Designing a minibinder for an acyl carrier protein

The site on this acyl carrier protein, from Actinomycetes, poses a problem of mixed chemistry. Its largely helical surface sets hydrophobic side chains and exposed backbone groups beside arginines and glutamates. A binder has to cover the nonpolar parts without stranding polar groups away from water.

Target sequence: MPVESRDTVVKEVTRYIQDELLNGDRSAGLTTGTPLLGWGILNSIDTARLVGFIRERFGVRVPPGHIVEKHFKNIECIADLVVALSEAGARTEPARGET

Starting binder, 85 residues: QSLEKLIKKFVKDALKFAKENLSPKGVDIIKDTLENIVEMVREAAAADDDDDDDDDIASDLLKEFKKDPDKVKDEVIDAFKKAAN

The two are predicted to dock like this:
């Protein structure tokens, strides 16, 4: 039914943040509830980078109107957004590049 | 001052830096990021009068871009210097 599970999205987004935004530094204790915006882990530029990763990895386009704090506050909120957008896309038409 | 002129200069300057300092793969990645930034700025500008919420990441980016586009450019460059290492 869904292309990717919420758990897979959480895992992949966490991995991206650790590798690309934190440069592999796991001593910060990143969790799925960590306030990304409040701790400065995710600024506007890094948010634009993350949106690009989401499109490449999951085939999900995040509309600019959804790039707001409630959706990008932490990894759990990001995963909820990705799953919701993926399910909307599967409902009307498949993303380009899907089989 | 036209927002589109600021956008064109911002993209041109950032790409020039990337081509001089990053690998071809790094240049491709920065282009994707710049396109997303431009999309965020254009969408925020289209909604400017009615949604002045401080919770809007794109609106905050637009405000900073209009105030000091060179600072935004430097932030993009710095992010890609870290990723290149």

All structures and binding outcomes here are computer predictions, not measurements.

At the start, the binder's helix 2 lies across target A48, R49 and P64, helix 3 meets the region around target S44 and I67, and helix 4 rests on target I45 and R49. Each variant is built from and compared with the current lead, the best design so far. Residues belong to the binder unless marked as the target's.

Variant 1. What is the predicted binding outcome of I57E/V76I/D78A? Result: a large reduction. In the current lead, I57 sits on helix 3 against target L37, S44, T47, I67, V68 and F72. On helix 4, V76 touches target I45, while D78 has no steady partner. The variant yields no reliable complex. Putting a carboxylate into the mostly nonpolar surroundings of I57 is a likely cause, although the replacements are not tested separately.

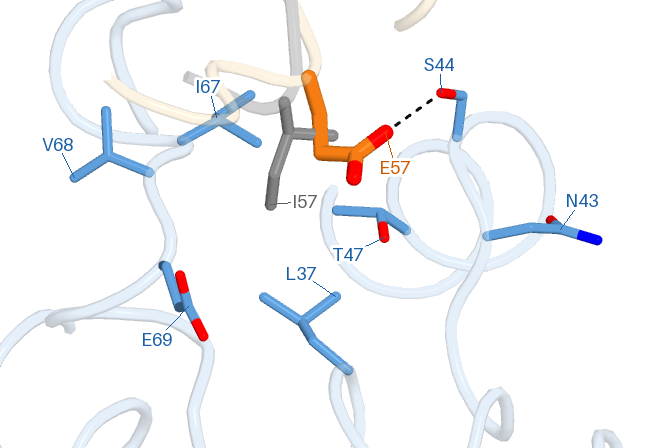
I57E near target L37, S44, T47, I67 and V68, with the old side chain gray, the new one orange and target residues blue. Only one of the repeated predictions is pictured each time, with dashes for its possible hydrogen bonds; the text counts only contacts that most of the models share.

Variant 2. Is A58G/L61F/E75V/V76P predicted to gain or lose affinity? Result: it loses a great deal. On helix 3, A58 grazes target I67 and L61 rests on target S44; on helix 4, E75 brushes target I45 and V76 lies against it. After the replacements, no placement of the binder is convincing. Glycine and proline both tend to destabilize helices, and phenylalanine may crowd the serine, so several causes are possible.

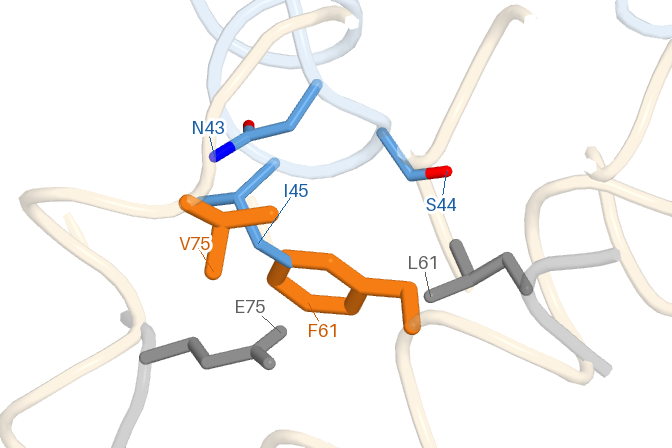
L61F and E75V near target N43, S44 and I45, with the variant laid onto the earlier design's pose.

Variant 3. If I57M/L61W/F80L were the only difference from the current lead, would predicted binding stay the same? Result: no, it would fall sharply. The replacements reshape I57 in its hydrophobic patch, L61 over target S44, and F80, which lies along target R49 from helix 4. No dependable complex emerges. All the new side chains are still hydrophobic, which suggests that shape and size matter as well as nonpolar character.

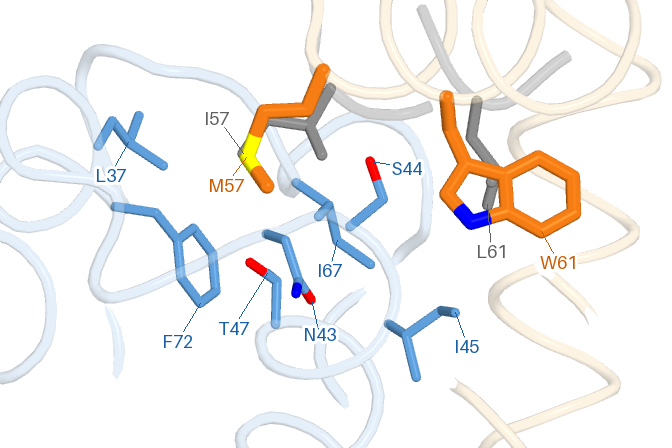
I57M and L61W near target L37, S44, I45, T47, I67 and F72.

Variant 4. Would dropping K19R from the panel mean missing a better predicted binder? Result: no, it binds about the same in the model. Position 19, on helix 1, makes no steady target contact as lysine or arginine, and the positive charge is preserved. The replacement is not kept.

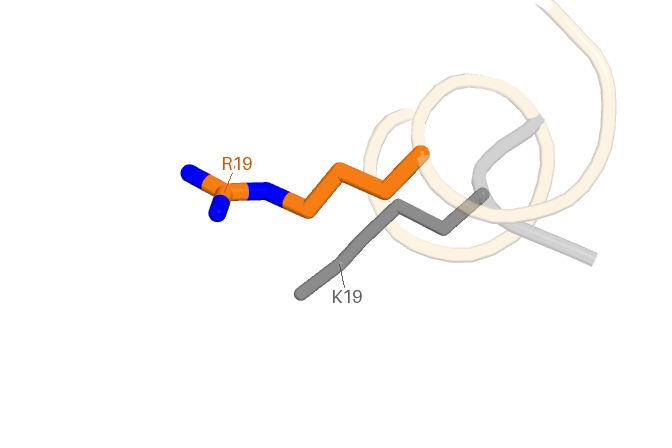
K19R, with no target residue close enough to be drawn.

Variant 5. How is T33D/N36F/E43R/A58L expected to change engagement with the target? Result: it greatly weakens it. Along helix 2, T33 lies against target A48 and R49, N36 hydrogen bonds to the backbone of target A48, and E43 rests on target P64. A58 only skims target I67. The variant cannot be placed with confidence. Phenylalanine cannot replace the asparagine's hydrogen bond, and aspartate brings charge beside a small nonpolar residue; either could contribute.

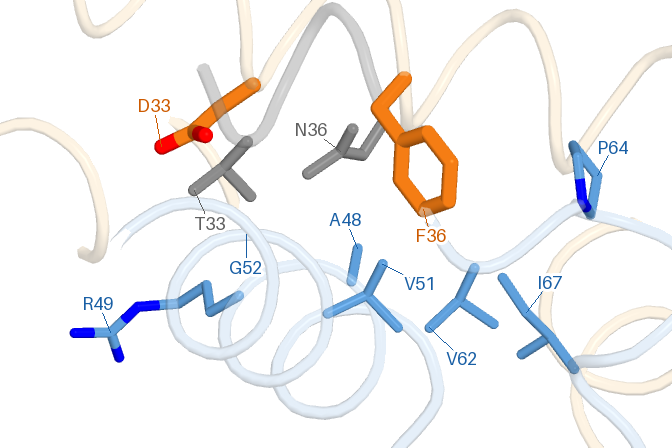
N36F and T33D near target A48, R49, V51, G52 and P64.

Variant 6. Is D60N a predicted gain, loss or wash? Result: a wash. Although position 60 is on helix 3 near target S44, neither side chain makes a steady contact. Its negative charge appears dispensable, and the current lead stands.

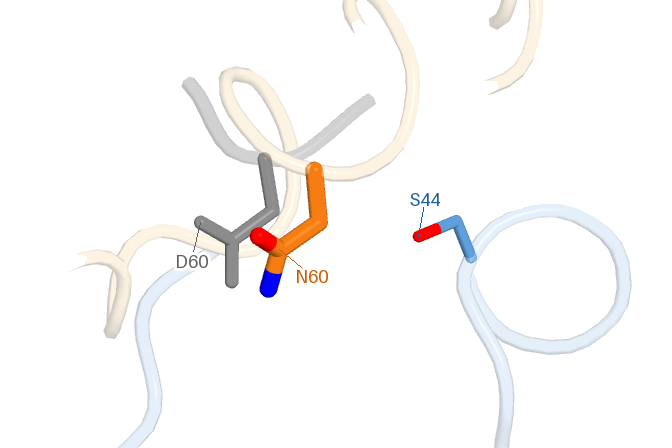
D60N near target S44.

Variant 7. What is the computed binding outcome of E39P? Result: a large reduction. E39 forms a salt bridge from helix 2 to target R61, whereas the proline variant has no reliable bound structure. Proline removes the charge and also the backbone NH that the helix needs for its own hydrogen bonding. This variant alone cannot separate those effects.

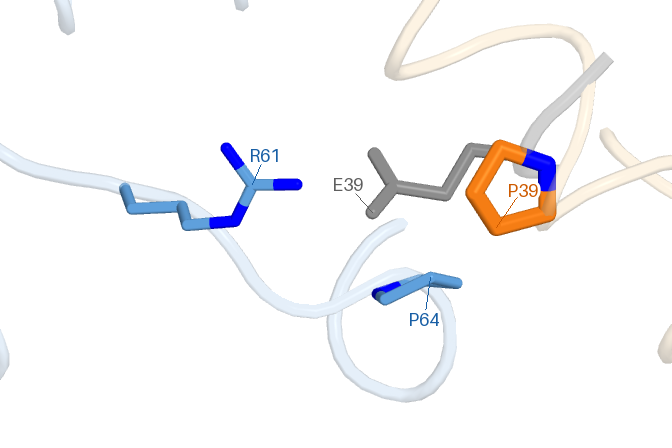
E39P near target R61 and P64.

Variant 8. Does A58K gain or lose predicted affinity? Result: it gains, and becomes the current lead. Where alanine scarcely reaches target I67, lysine hydrogen bonds to the backbone of target P64 and I67. Its long chain and terminal ammonium group suit exposed carbonyl oxygens, which probably explains the gain. Nearby, I57 acquires a backbone hydrogen bond to target S44, and D56 replaces D55 as the negative charge close to target E69.

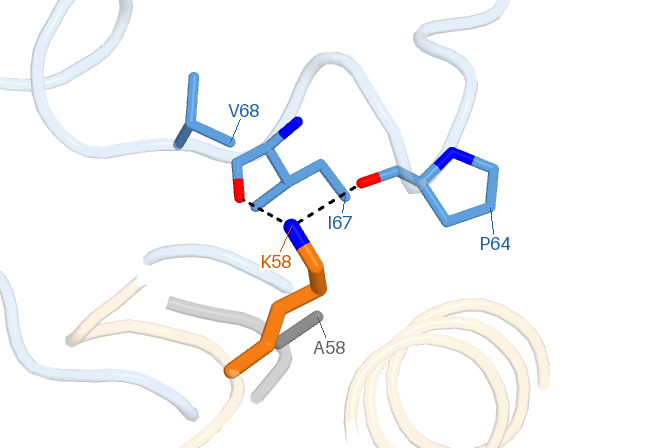
A58K near target P64, I67 and V68.

Variant 9. With E43F/A45K/K58I as the only difference, would modelled binding stay the same? Result: yes, roughly. Isoleucine at 58 gives up the lysine's hydrogen bonds but lies against the same target residues, P64 and I67. Phenylalanine at 43 extends the contact with target P64 to target G65, and position 45 stays out of contact. I37 and I57 also pick up packing, while N36 loses some. Nonpolar contact may be offsetting the lost hydrogen bonds. The current lead keeps K58.

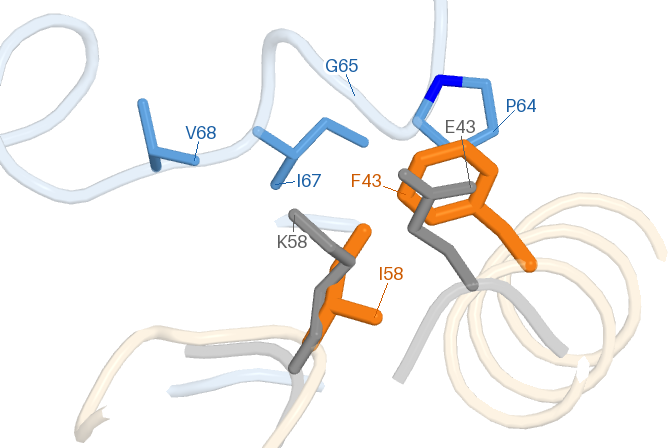
K58I and E43F near target P64, G65, I67 and V68.

Variant 10. Would leaving out T33V/E43Q/A79V mean missing a better predicted binder? Result: no, computed binding declines. V33 loses the threonine's contact with target R49 and only brushes target A48 and G52. Q43 lets go of target P64, while position 79 on helix 4 stays against target R49. The binder shifts: N36 leaves target A48 and V51 for target V62 and P64, and D60 hydrogen bonds to target S44. These new contacts apparently fail to make up for the original seating of helix 2.

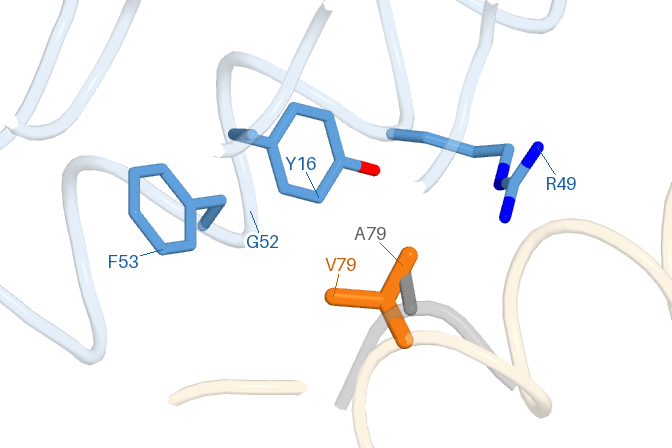
A79V near target Y16, R49, G52 and F53, with the old binder laid onto the new pose.

Variant 11. How does E39M/K58V/V72W/V76F change predicted engagement? Result: it weakens it severely. The new side chains can form neither the E39 salt bridge to target R61 nor the K58 hydrogen bonds. On helix 4, large rings replace valines that graze (V72) or rest on (V76) target I45. No credible complex results. Since variant 9 manages without lysine at 58, crowding around target I45 is a plausible contributor.

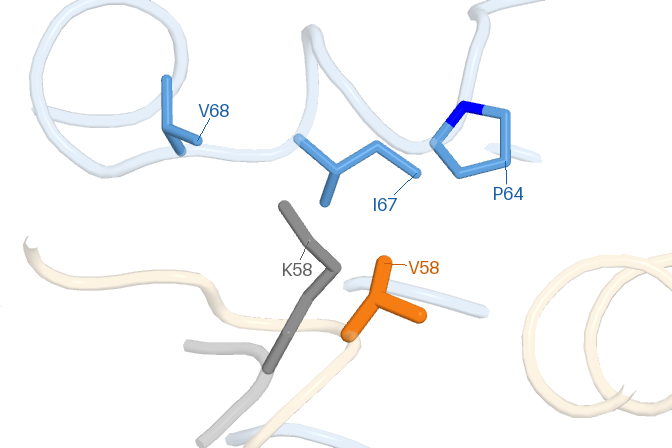
K58V near target P64, I67 and V68.

Variant 12. In the model, is D32V/E39D/D55P a gain, a loss or a wash? Result: a wash. On helix 2, V32 gives up a salt bridge to target R55 and only grazes target G52. D39 loses the bridge to target R61 but stays against target P64. Loop position 55 trades light contact with target I67 and V68 for light contact with target E69, and D56 no longer sits close to that like charge. The bridges may be worth little, or reduced repulsion may offset their loss. Nothing is carried forward.

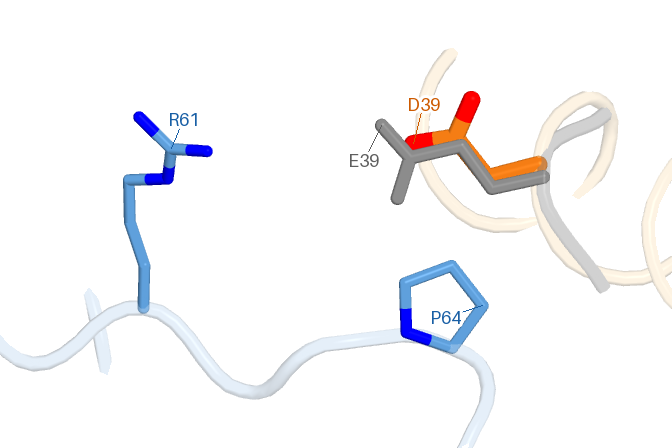
E39D near target R61 and P64.

Variant 13. What is the predicted binding outcome of E39D alone? Result: no meaningful shift, so E39 stays. The shorter acid again keeps its contact with target P64 and loses the salt bridge to target R61. That bridge therefore looks dispensable, which points to helix disruption as the likelier problem with proline in variant 7.

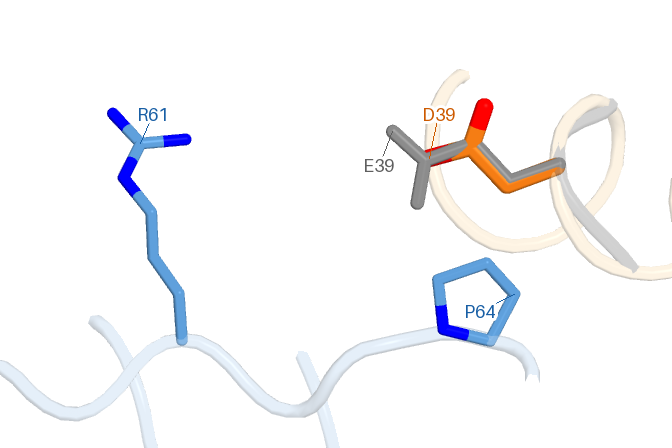
E39D on its own, near target R61 and P64.

Variant 14. Is E39Q/E43K/K58N/A79Q expected to gain or lose affinity? Result: it loses affinity. Q39 keeps target P64 but drops the bridge to target R61. K43 reaches target G65 as well as P64, and Q79 adds a hydrogen bond to target R49. N58 bonds to the backbone of target P64 but no longer to that of I67. Asparagine may be a poor compromise, lacking both lysine's reach and isoleucine's nonpolar surface, but its effect is not isolated.

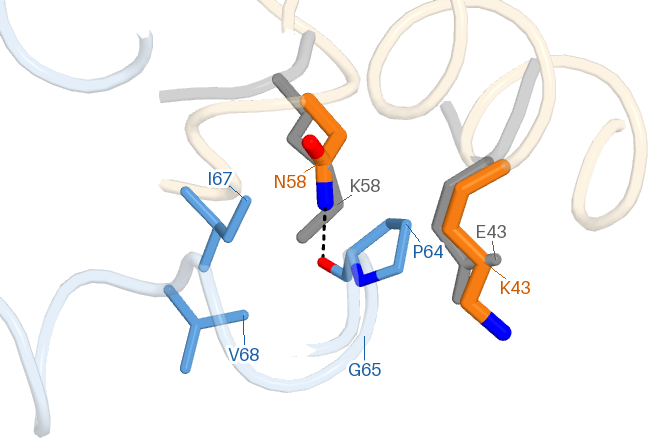
K58N and E43K near target P64, G65, I67 and V68.

Variant 15. If only L6K/I29R/D32V differed from the current lead, would predicted binding stay the same? Result: no, it would increase, and this becomes the current lead. I29 has no steady partner, but arginine reaches from helix 2 to form a salt bridge with target E56. V32 exchanges its bridge to target R55 for light contact with target G52 and R55. Position 6 on helix 1 remains out of contact. The new bridge is the likeliest source of the gain, and removing the acid at 32, near target E56, may help.

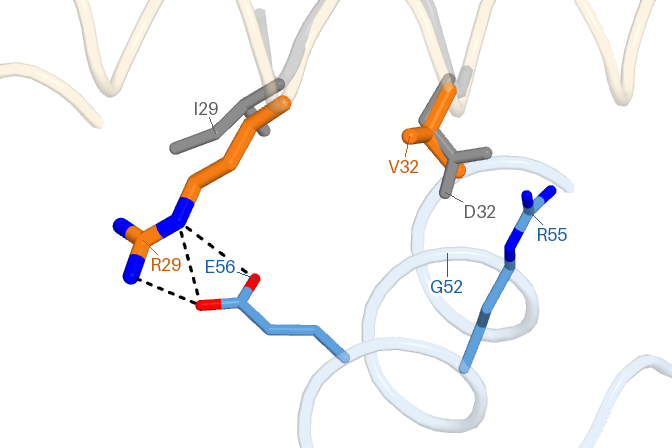
D32V and I29R near target G52, R55 and E56.

Variant 16. Would setting aside A18G/E43Y/D48E/D49E mean missing a better predicted binder? Result: yes, it binds better in the model and becomes the current lead. Glutamate at 43 touches target P64, while tyrosine covers both target P64 and G65. A flat ring suits a proline and a neighboring glycine, whose backbone is unshielded. Positions 18, 48 and 49 have no steady contacts before or after, so Y43 is the probable contributor, though indirect effects remain possible.

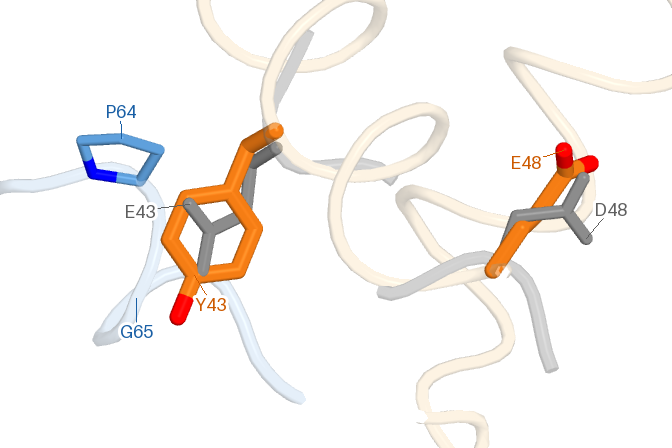
E43Y and D48E, with target P64 and G65.

Variant 17. How does Q1P/G26L/D52E alter computed engagement? Result: it weakens it. Position 1 at the chain's start, position 26 on helix 2 and position 52 in a loop make no steady target contact in either form. Elsewhere, D55 gains a hydrogen bond to the backbone of target E69. The contacts do not explain the decline, and the current lead stands.

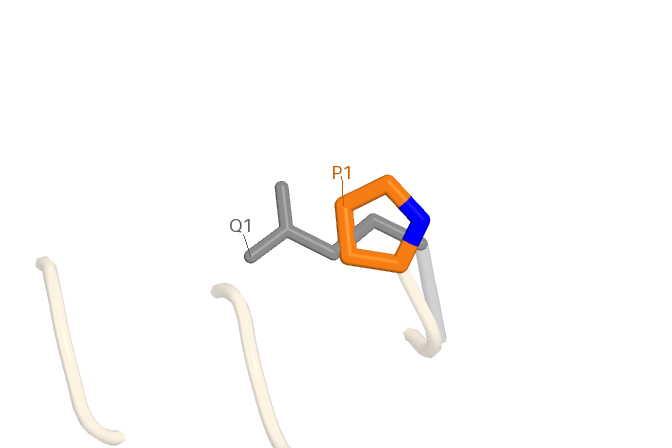
Q1P, with no target residue close enough to be drawn.

Variant 18. Is I57F/V72E/E75G/K82D a predicted gain, loss or wash? Result: a loss. F57 still meets target L37, T47, I67 and V68, but loses both the packing and the backbone hydrogen bond with target S44. K58 also stops packing against target P64. On helix 4, G75 retains only a trace of the glutamate's contact with target I45, while positions 72 and 82 still just brush target I45 and N23, respectively. The ring may unseat helix 3, and glycine may weaken helix 4.

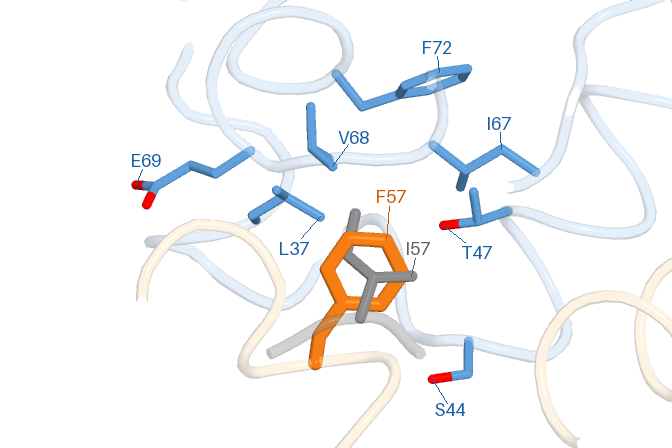
I57F near target L37, S44, T47, I67, V68 and F72.

The best design overall is variant 16, which combines A58K, L6K/I29R/D32V and A18G/E43Y/D48E/D49E. It is predicted to bind far better than the starting design, with a confidently modelled interface.

Final sequence: QSLEKKIKKFVKDALKFGKENLSPKGVDRIKVTLENIVEMVRYAAAAEEDDDDDDDIKSDLLKEFKKDPDKVKDEVIDAFKKAAN

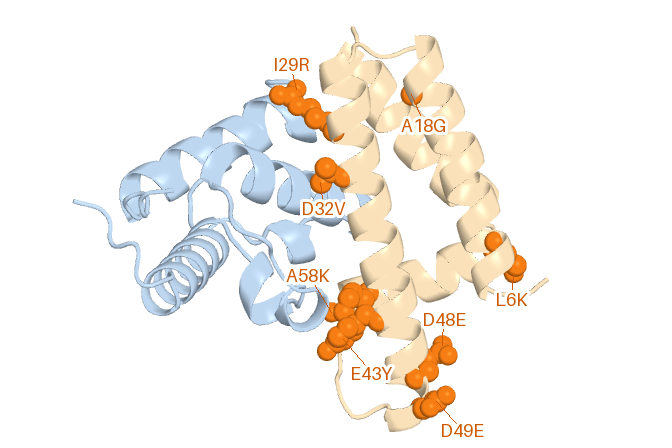
The final complex, with the target pale blue, the binder pale orange and side chains that differ from the start as orange spheres.

The predictions favor a branched hydrophobic side chain at 57, seated among target L37, S44, T47, I67 and V68. Every variant that replaces I57 fares worse, though always alongside other replacements. At 58, lysine reaching the backbone of target P64 and I67 is the one gain shown in isolation; isoleucine is tolerated in a variant that also carries F43.

On helix 2, the favored design has arginine at 29 opposite target E56 and an aromatic ring at 43 over target P64 and G65. It keeps T33, N36, I37 and M40 around target A48, with N36 supplying a backbone-directed hydrogen bond, and E35 pairs with target R55. L61 covers target S44, E75 and V76 meet target I45, and A79 and F80 lie along target R49. Salt bridges from positions 32 and 39 appear optional.

The predictions argue against proline within the contacting helices and, more tentatively, against charge at 57 or bulky rings at 36, 57, 61, 72 and 76, since those replacements are only tested in combination.